A binder for this site has to cover a helical surface of mixed character, where aliphatic and aromatic side chains lie among acidic and basic ones. The chemical problem is to bury the greasy parts without leaving a charged group stranded. The target is a VRR-NUC domain containing protein from an uncultured Caudovirales phage, and the binder is a nanobody.

Target sequence: MEMTESEFKDIIIAVAKRYGWLIHHDLPAQNSRGRWGTHIQGDVGFPDLVLLHPVSGKLYIVELKSDKGKLTPGQKRWMMAFENAGIYNTVLKPNDMEYALYLLTNHQI

Starting nanobody: QVQLQESGGGLVQPGGSLRLSCAASGSIFRILESGWYRQTPGNQRELVATITMFGTKNYADSLKGRFTISRENAENTVYLQMNSLKPEDTAIYYCKYMVILGPYSVGDYWGQGTQVTVSS

Structure prediction before any mutation:
């Protein structure tokens, strides 16, 4: 039924790994424990995921949200800046799951 | 970590019907896809039917109209209804589940296979 942002992210990451994508992601709660998500000295709101397929060269810059989630001002600024640079970026929500999996799998599911 | 239990195979006359089932149990976060494949001696395993987490069904062209895939989500069970069976449908039928076990972990699981034999 309802899916949390974290559950949605776990699905996206699992599928991306299976289909050969390089994955970079920052977990929203990461900086509390010395996990490998470094505390960034820079502008807040960088998109959740960078997905780069090393064979096809496809690059997706993706912000993940729950269906009710909203972009923060920082996230909006980063995404607008990527768009101005001509770099595809998007917000994906659980309601976009079928489209998201299509992007990652080329219809193989 | 995931176990599959197939049932429903056996011997049937041409024109008959069988219903295969395959229940998955164990630590499963989400099922991405489940389905059925079949194999005859000396040949590669071939697709019969799949169903995605969205309910989208896919069938091998040669089986169009005779076989129906369905699933019961509460039981993590996929079914194959096989009607109008022909001798060329004789094969070992395998269920397959593609499942998410957790972040970074997608697994493919195959059943042990169930024999379907169509003969007069």
């Amino acid at each position: 039924m309802e899916m949390t942002e974290s559950e949605f992210k776990d699905i996206i990451i699992a599928v991306a790994k299976r289909y050969g994508w390089l994955i970079h992601h920052d977990l929203p709660a990461q900086n509390s424990r010395g996990r490998w998500g470094t505390h960034i000295q820079g502008d807040v709101g960088f998109p959740d995921l960078v997905l780069l397929h090393p064979v096809s060269g496809k690059l997706y810059i993706v912000e993940l949200k729950s269906d009710k989630g909203k972009l923060t001002p920082g996230q909006k600024r980063w995404m607008m800046a990527f768009e101005n640079a001509g770099i595809y970026n998007t917000v994906l929500k659980p309601n976009d799951m079928e489209y998201a999996l299509y992007l990652l799998t080329n219809h193989q599911i | 970590q995931v176990q599959l239990q197939e049932s429903g195979g056996g011997l049937v006359q041409p024109g008959g019907s069988l219903r295969l089932s395959c229940a998955a149990s164990g630590s499963i976060f989400r099922i991405l896809e489940s389905g059925w494949y079949r194999q005859t001696p000396g040949n590669q395993r071939e697709l019969v039917a799949t169903i995605t987490m969205f309910g989208t069904k896919n069938y091998a062209d040669s089986l169009k109209g005779r076989f129906t895939i369905s699933r019961e989500n509460a039981e993590n069970t996929v079914y194959l209804q096989m009607n109008s069976l022909k001798p060329e449908d004789t094969a070992i039928y395998y269920c397959k589940y593609m499942v998410i076990l957790g972040p970074y972990s997608v697994g493919d699981y195959w059943g042990q296979g169930t024999q379907v034999t169509v003969s007069s």

All structures and outcomes here come from a predictive model, so real binding may differ. Residues are numbered sequentially along each chain, not by an antibody scheme.

At the start, the binder's CDR1 covers target Glu7, Ile11 and Val15, while Phe54 in CDR2 rests on target Met97, Glu98 and Leu101. CDR3 lies along the helix carrying target Ala14 and Arg18, and binder Asp108 forms a salt bridge with that arginine. Each trial modifies the incumbent, meaning the best design so far, and is compared with it.

## Trial 1: F54S, Y104V and V106E

With F54S, Y104V and V106E, the design ranks far worse. No reliable pose emerges, so only the old contacts can guide us. Binder Phe54 loses the ring that covered target Met97, Glu98 and Leu101, Tyr104 loses the hydroxyl that could bond to target His25, and a charge replaces Val106 beside target Ala14. Any of these could be responsible.

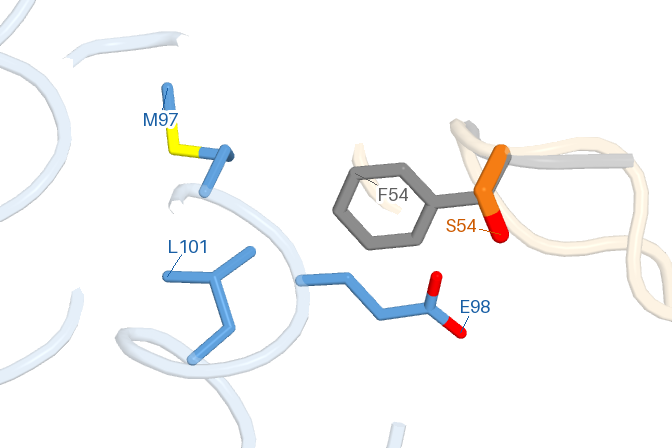
F54S is overlaid on the earlier pose near target Met97, Glu98 and Leu101, with the old side chain gray, the new one orange and target residues blue. The close-ups each come from a single predicted structure, whose polar contacts are dashed; the text counts only contacts that most of the models share.

## Trial 2: R30G, F54I and V106I

The combination of R30G, F54I and V106I is predicted to bind much more weakly, and its position on the target is uncertain. Glycine removes the binder side chain that touched target Ile11. The isoleucines keep binder positions 54 and 106 hydrophobic but change their shape, so preserving greasiness there is not enough to save this combination.

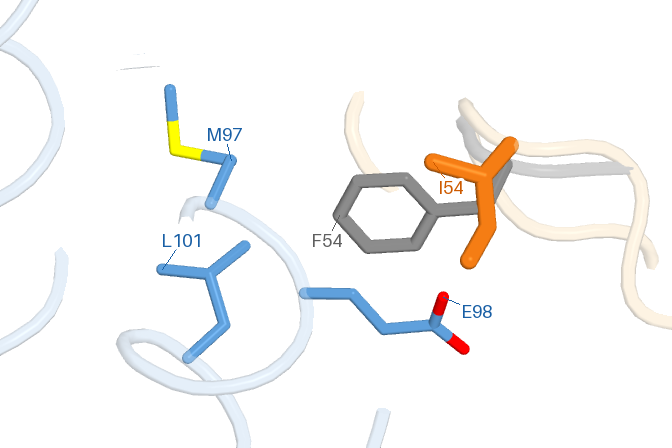
F54I is superimposed on the earlier pose beside target Met97, Glu98 and Leu101.

## Trial 3: M53L

M53L leaves the ranking essentially unchanged. In CDR2, methionine only grazes target Leu101, whereas leucine sits against it. The binder also shifts: Phe29 trades target Glu7 for Met3 and Met97, and Phe54 reaches target Tyr102, while Arg30 and Thr52 lose their contacts. Gains and losses may simply cancel, and the starting design stays.

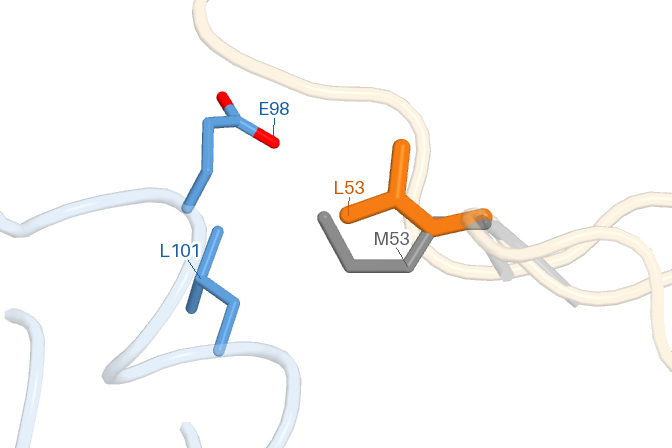
M53L is shown near target Glu98 and Leu101, with the old binder overlaid on the new pose.

## Trial 4: F54K

The predicted effect of F54K is strongly negative, and the binder no longer has a dependable placement. Lysine might look like a partner for target Glu98, but the phenylalanine also covered target Met97 and Leu101. A flexible, charged chain is probably a poor cover for that patch.

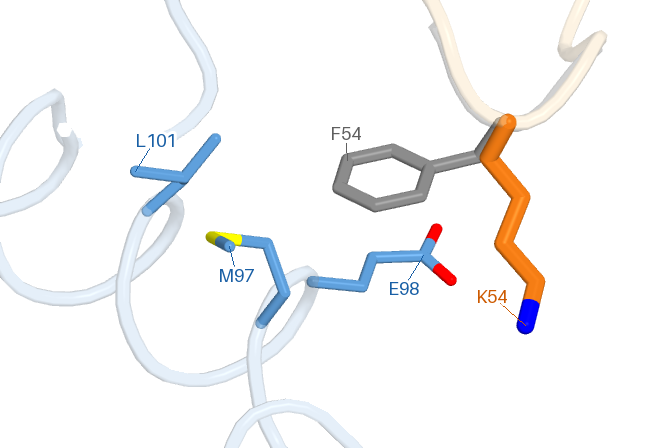
F54K is placed on the earlier pose, facing target Met97, Glu98 and Leu101.

## Trial 5: V106Q

V106Q ranks worse. The binder's valine touches both target Ala14 and Arg18, but glutamine keeps only Ala14. The pose moves, and a new salt bridge from binder Arg30 to target Glu98 does not make up the difference. A compact nonpolar group seems to suit the space between the alanine and the arginine's hydrocarbon stem.

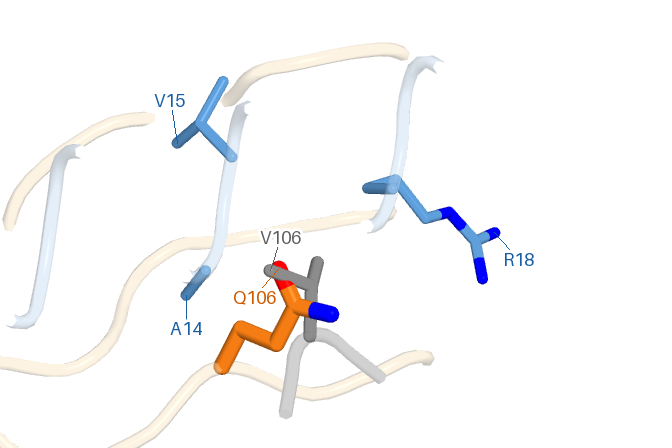
V106Q appears beside target Ala14, Val15 and Arg18.

## Trial 6: E33G

E33G is predicted to bind far more weakly, with no trustworthy pose. Binder Glu33 has no consistent target contact, so the contacts do not explain this. Glycine may loosen the end of CDR1, or the glutamate's charge may help from a distance.

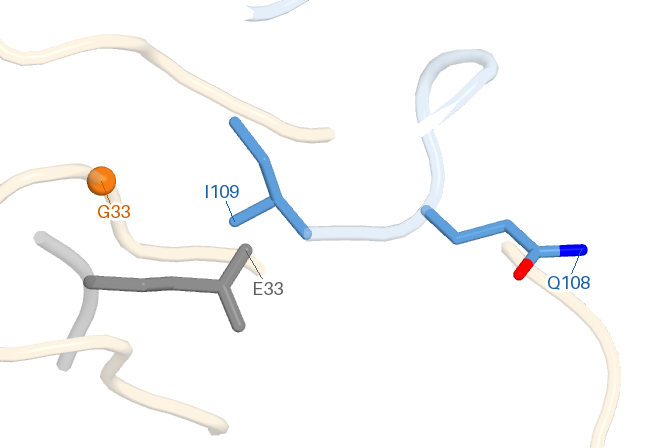
E33G is shown with target Gln108 and Ile109.

## Trial 7: R30M, K57I and M98E

Together, R30M, K57I and M98E are predicted to bind more tightly, and this design becomes the incumbent. Binder Met98 simply lay against target Arg18. Glutamate keeps that contact, adds a salt bridge to it, and hydrogen-bonds to target Tyr19. Binder residue 30 moves from target Ile11 to Met97, a natural neighbor for a methionine, while residue 57 makes no lasting contact in either form.

The pose shifts too, bringing binder Phe29 onto target Met1, Met3 and Met97 and taking binder Leu32 off target Val15. The new glutamate is the most appealing explanation, but this trial cannot apportion the credit.

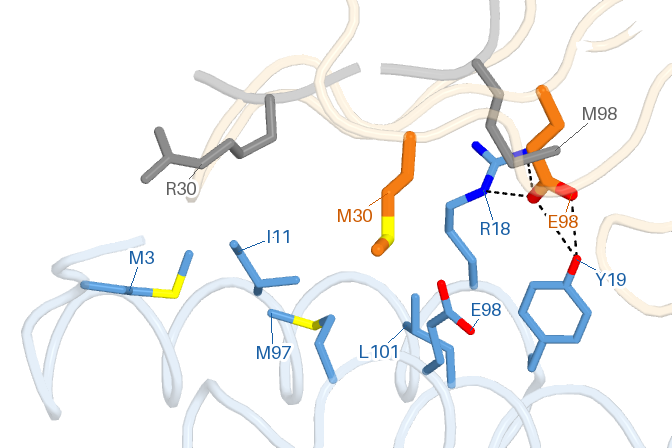
M98E and R30M are shown among target Met3, Ile11, Arg18, Tyr19, Met97, Glu98 and Leu101.

## Trial 8: M30Q, L32W and Y104R

A design carrying M30Q, L32W and Y104R ranks much worse and cannot be placed with confidence. In the incumbent, binder Met30 touches target Met97, Leu32 touches target Leu101, and Tyr104 hydrogen-bonds to target Asp10. Added polarity at 30, crowding at 32 and loss of the ring at 104 are all plausible causes.

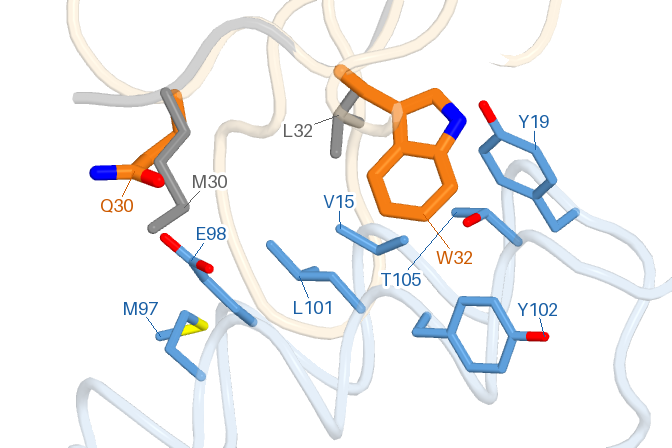
L32W and M30Q are overlaid on the earlier pose near target Val15, Tyr19, Met97 and Leu101.

## Trial 9: P103S

For P103S the predicted effect is positive, and the substitution is carried forward. The binder's proline lay on target Glu7 and Ile11, while serine makes no stable contact. Its neighbor Tyr104, however, gives up the hydrogen bond to target Asp10 and settles on target Met3, Glu7 and Ile11.

Removing proline probably lets CDR3 present the larger ring to that surface. The gain comes even though binder Phe29 leaves target Met1 and binder Ile100 leaves target Ile11. A substitution can apparently help through what it allows the next residue to do.

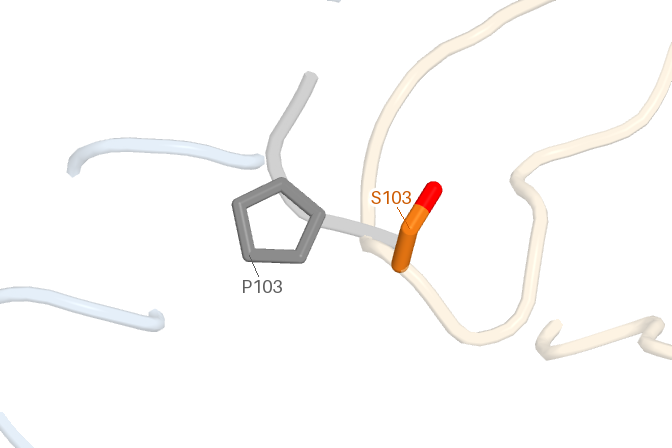
P103S is shown with the old binder overlaid on the new pose and no target residue close enough to draw.

## Trial 10: M53E, V106F and D108Q

M53E, V106F and D108Q have a large negative predicted effect. Binder residue 53 exchanges contact with target Leu101 for a position near the like charge of target Glu98. Phe106 keeps the valine's partners, but Gln108 cannot form the salt bridge to target Arg18. Binder Glu33 picks up that arginine, yet binder Glu98 loses target Tyr19 and binder Met30 loses target Met97. Poorer electrostatics is a likely contributor.

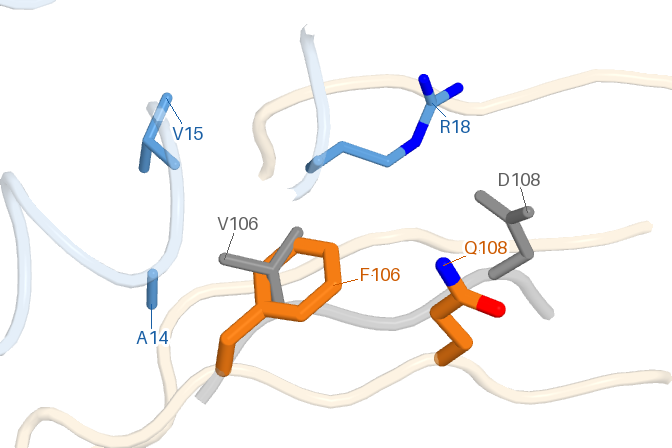
V106F and D108Q are drawn with target Ala14, Val15 and Arg18.

## Trial 11: Y104N

Y104N is predicted to bind much more weakly. The binder's tyrosine spans target Met3, Glu7 and Ile11, whereas asparagine reaches only Ile11. Binder Lys96 also ends up near the like charge of target Arg18. Binder Ile100 regains target Ile11, but this seems a poor replacement for the ring's coverage.

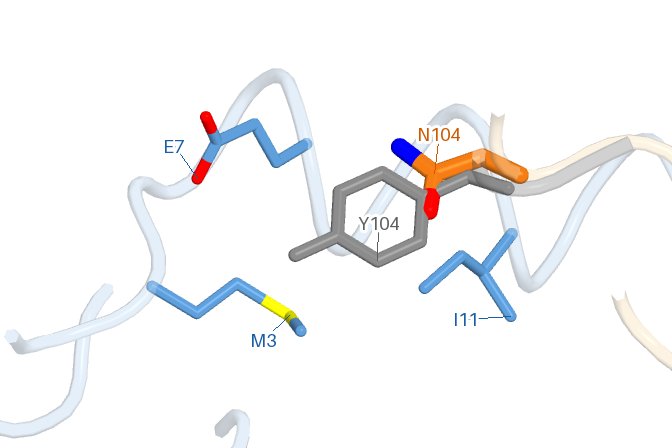
Y104N faces target Met3, Glu7 and Ile11.

## Trial 12: M30E, F54W and D108N

The variant with M30E, F54W and D108N ranks far worse. Tryptophan keeps the phenylalanine's partners and adds a hydrogen bond to target Thr105. Meanwhile, binder Glu30 leaves target Met97, Asn108 gives up the salt bridge to target Arg18, and Leu32 loses target Leu101. Those losses could account for the drop, so tryptophan itself remains unjudged.

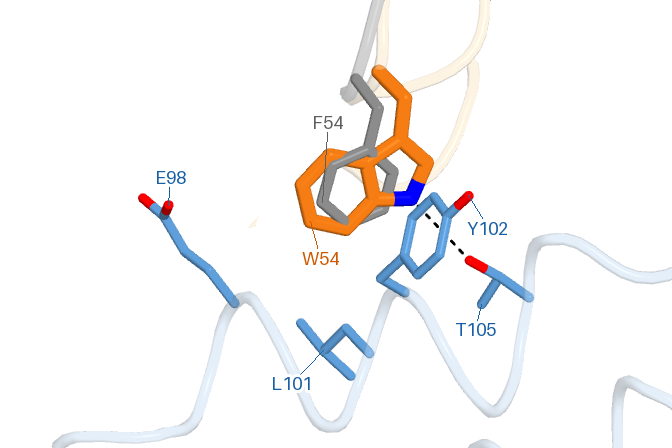
F54W is shown against target Glu98, Leu101, Tyr102 and Thr105.

## Trial 13: F29Y, F54Y and G107L

F29Y, F54Y and G107L together make no appreciable predicted difference, so the incumbent stays. Binder Tyr29 keeps target Met3 and Met97 but loses Ile11. Tyr54 still covers target Leu101 and Tyr102 and hydrogen-bonds to the backbone of target Glu98 and Tyr102. Leu107, like the glycine, only brushes target Arg18. Both aromatic positions appear to tolerate a hydroxyl, though gains could be masking losses.

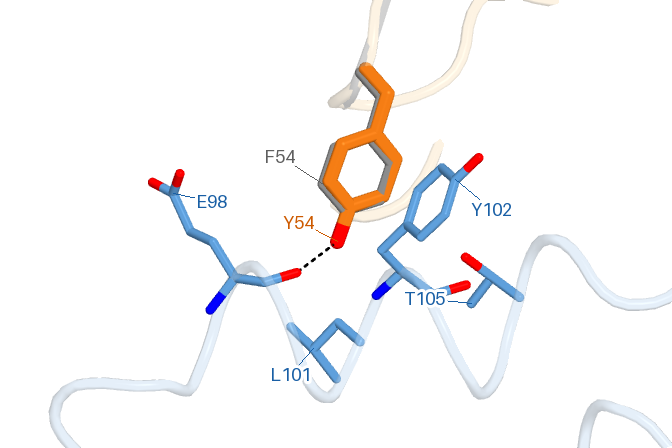
F54Y sits near target Glu98, Leu101, Tyr102 and Thr105.

## Trial 14: Y104V

On its own, Y104V ranks much worse. Like asparagine, valine keeps target Ile11 but loses Met3 and Glu7, and binder Ile100 again moves onto Ile11. Since a small polar residue and a small nonpolar one both fare badly, the tyrosine's reach and broad face are probably what matter.

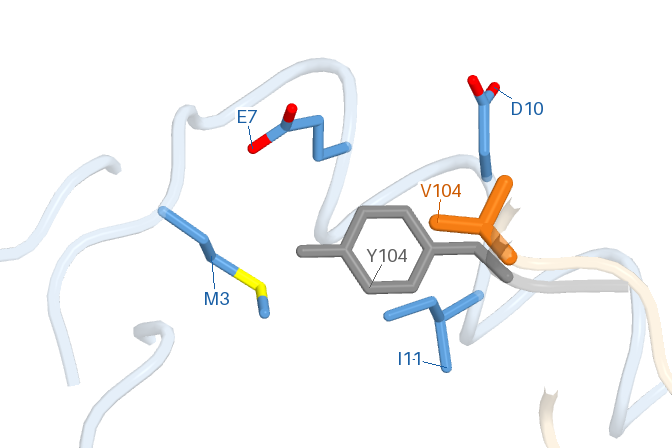
Y104V is drawn with target Met3, Glu7, Asp10 and Ile11.

## Trial 15: F54M, E98N and V106Q

Binding is predicted to be far weaker with F54M, E98N and V106Q, and no convincing pose is found. The binder loses its ring over target Leu101 and Tyr102 and one of the charges paired with target Arg18. It also takes on the glutamine that was unfavorable alone in trial 5. Their separate shares are unknown.

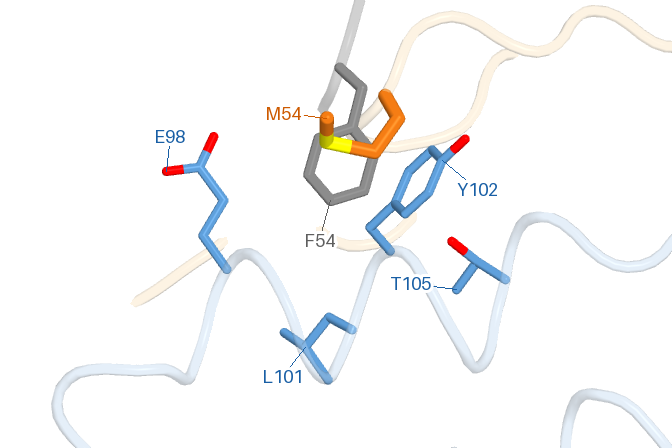
F54M is superimposed on the earlier pose near target Glu98, Leu101, Tyr102 and Thr105.

## Trial 16: I57K

I57K, which restores the original lysine, ranks about level with the incumbent. Neither side chain holds a contact with the target. This suggests that the gain in trial 7 came from R30M, M98E or both. Isoleucine stays, with no sign that it is needed.

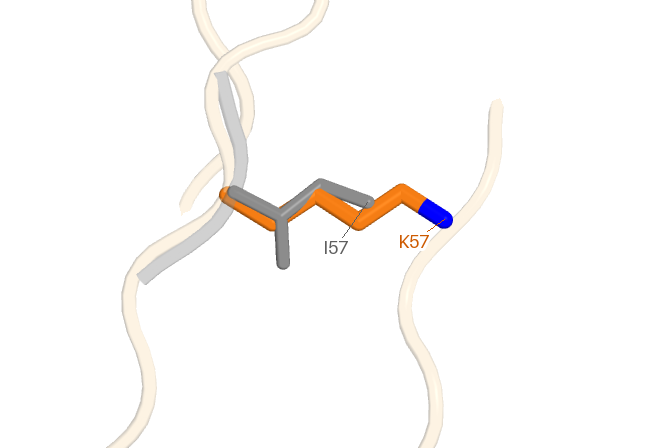
I57K is shown with no target residue near enough to include.

## Trial 17: F54Y, E98D and V106Y

The predicted effect of F54Y, E98D and V106Y is sharply negative. Binder Asp98 still pairs with target Arg18, but the shorter side chain no longer reaches target Tyr19. Tyr106 keeps target Ala14 and Arg18, while binder Asp108 loses its salt bridge and Glu33 gains one. Tyr54 bonds to the backbone of target Glu98 but leaves Leu101. Because F54Y was tolerated in trial 13, suspicion falls mostly on the CDR3 substitutions.

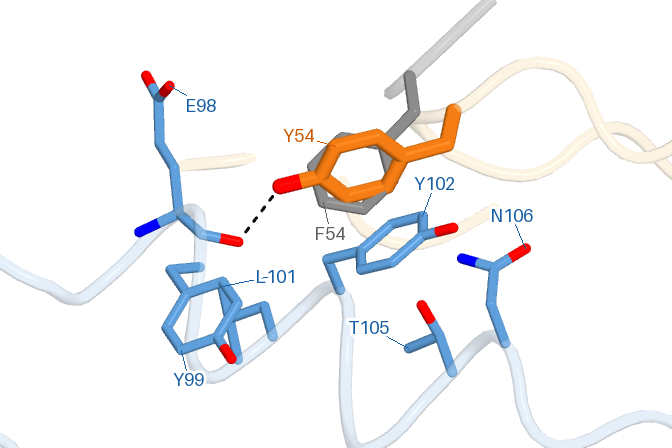
F54Y is shown with target Glu98, Tyr99, Leu101, Tyr102, Thr105 and Asn106.

## Trial 18: F54L

F54L is predicted to bind more weakly. Leucine retains target Glu98 and Tyr102 but loses Leu101, and a new contact between binder Met53 and target Glu98 does not compensate. Leucine keeps the hydrophobic character but seems too small to span the patch as a ring does.

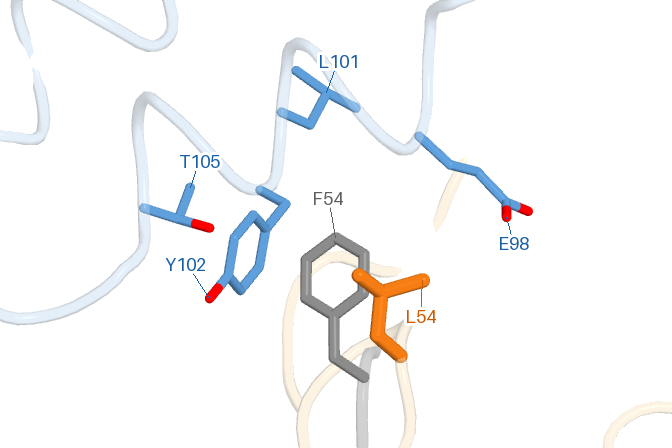
F54L lies beside target Glu98, Leu101, Tyr102 and Thr105.

## What the predictions favor

The best design overall is the one from trial 9, carrying R30M, K57I, M98E and P103S. It ranks far better than the start, although its modelled interface is only moderately certain.

Final nanobody: QVQLQESGGGLVQPGGSLRLSCAASGSIFMILESGWYRQTPGNQRELVATITMFGTINYADSLKGRFTISRENAENTVYLQMNSLKPEDTAIYYCKYEVILGSYSVGDYWGQGTQVTVSS

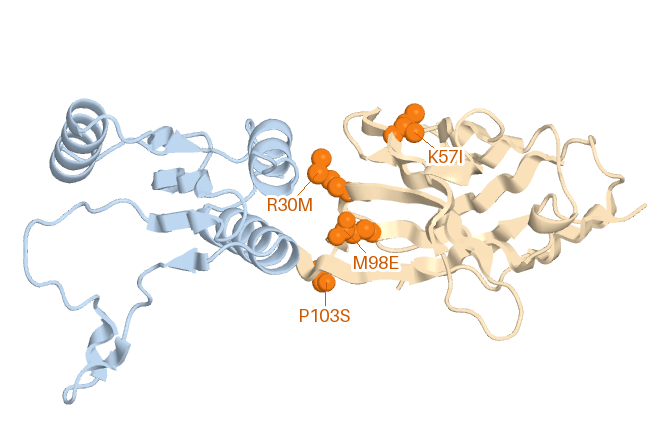
The whole final complex is shown with the target pale blue, the binder pale orange and the side chains that differ from the start as orange spheres.

The predictions favor aromatic side chains at two binder positions: 54, across target Glu98, Leu101 and Tyr102, and 104, across target Met3, Glu7 and Ile11. Single substitutions support both, and the tyrosine at 104 does better with serine before it than with proline. Binder Phe29, Met30, Leu32, Met53 and Ile100 supply further nonpolar cover over target Met3, Ile11, Val15, Met97 and Leu101.

Around target Arg18, the favored arrangement is a compact valine at binder position 106 and acids at 98 and 108, with glutamate at 98 long enough to reach target Tyr19. The evidence for these acids is less direct, since they only change in combinations.

The predictions argue against shrinking the rings at binder positions 54 and 104, or putting lysine at 54, glutamine at 106 or glycine at 33. More tentatively, they disfavor neutralizing the acids that face target Arg18, or adding acids at binder positions 30 and 53, which face the helix bearing target Glu98.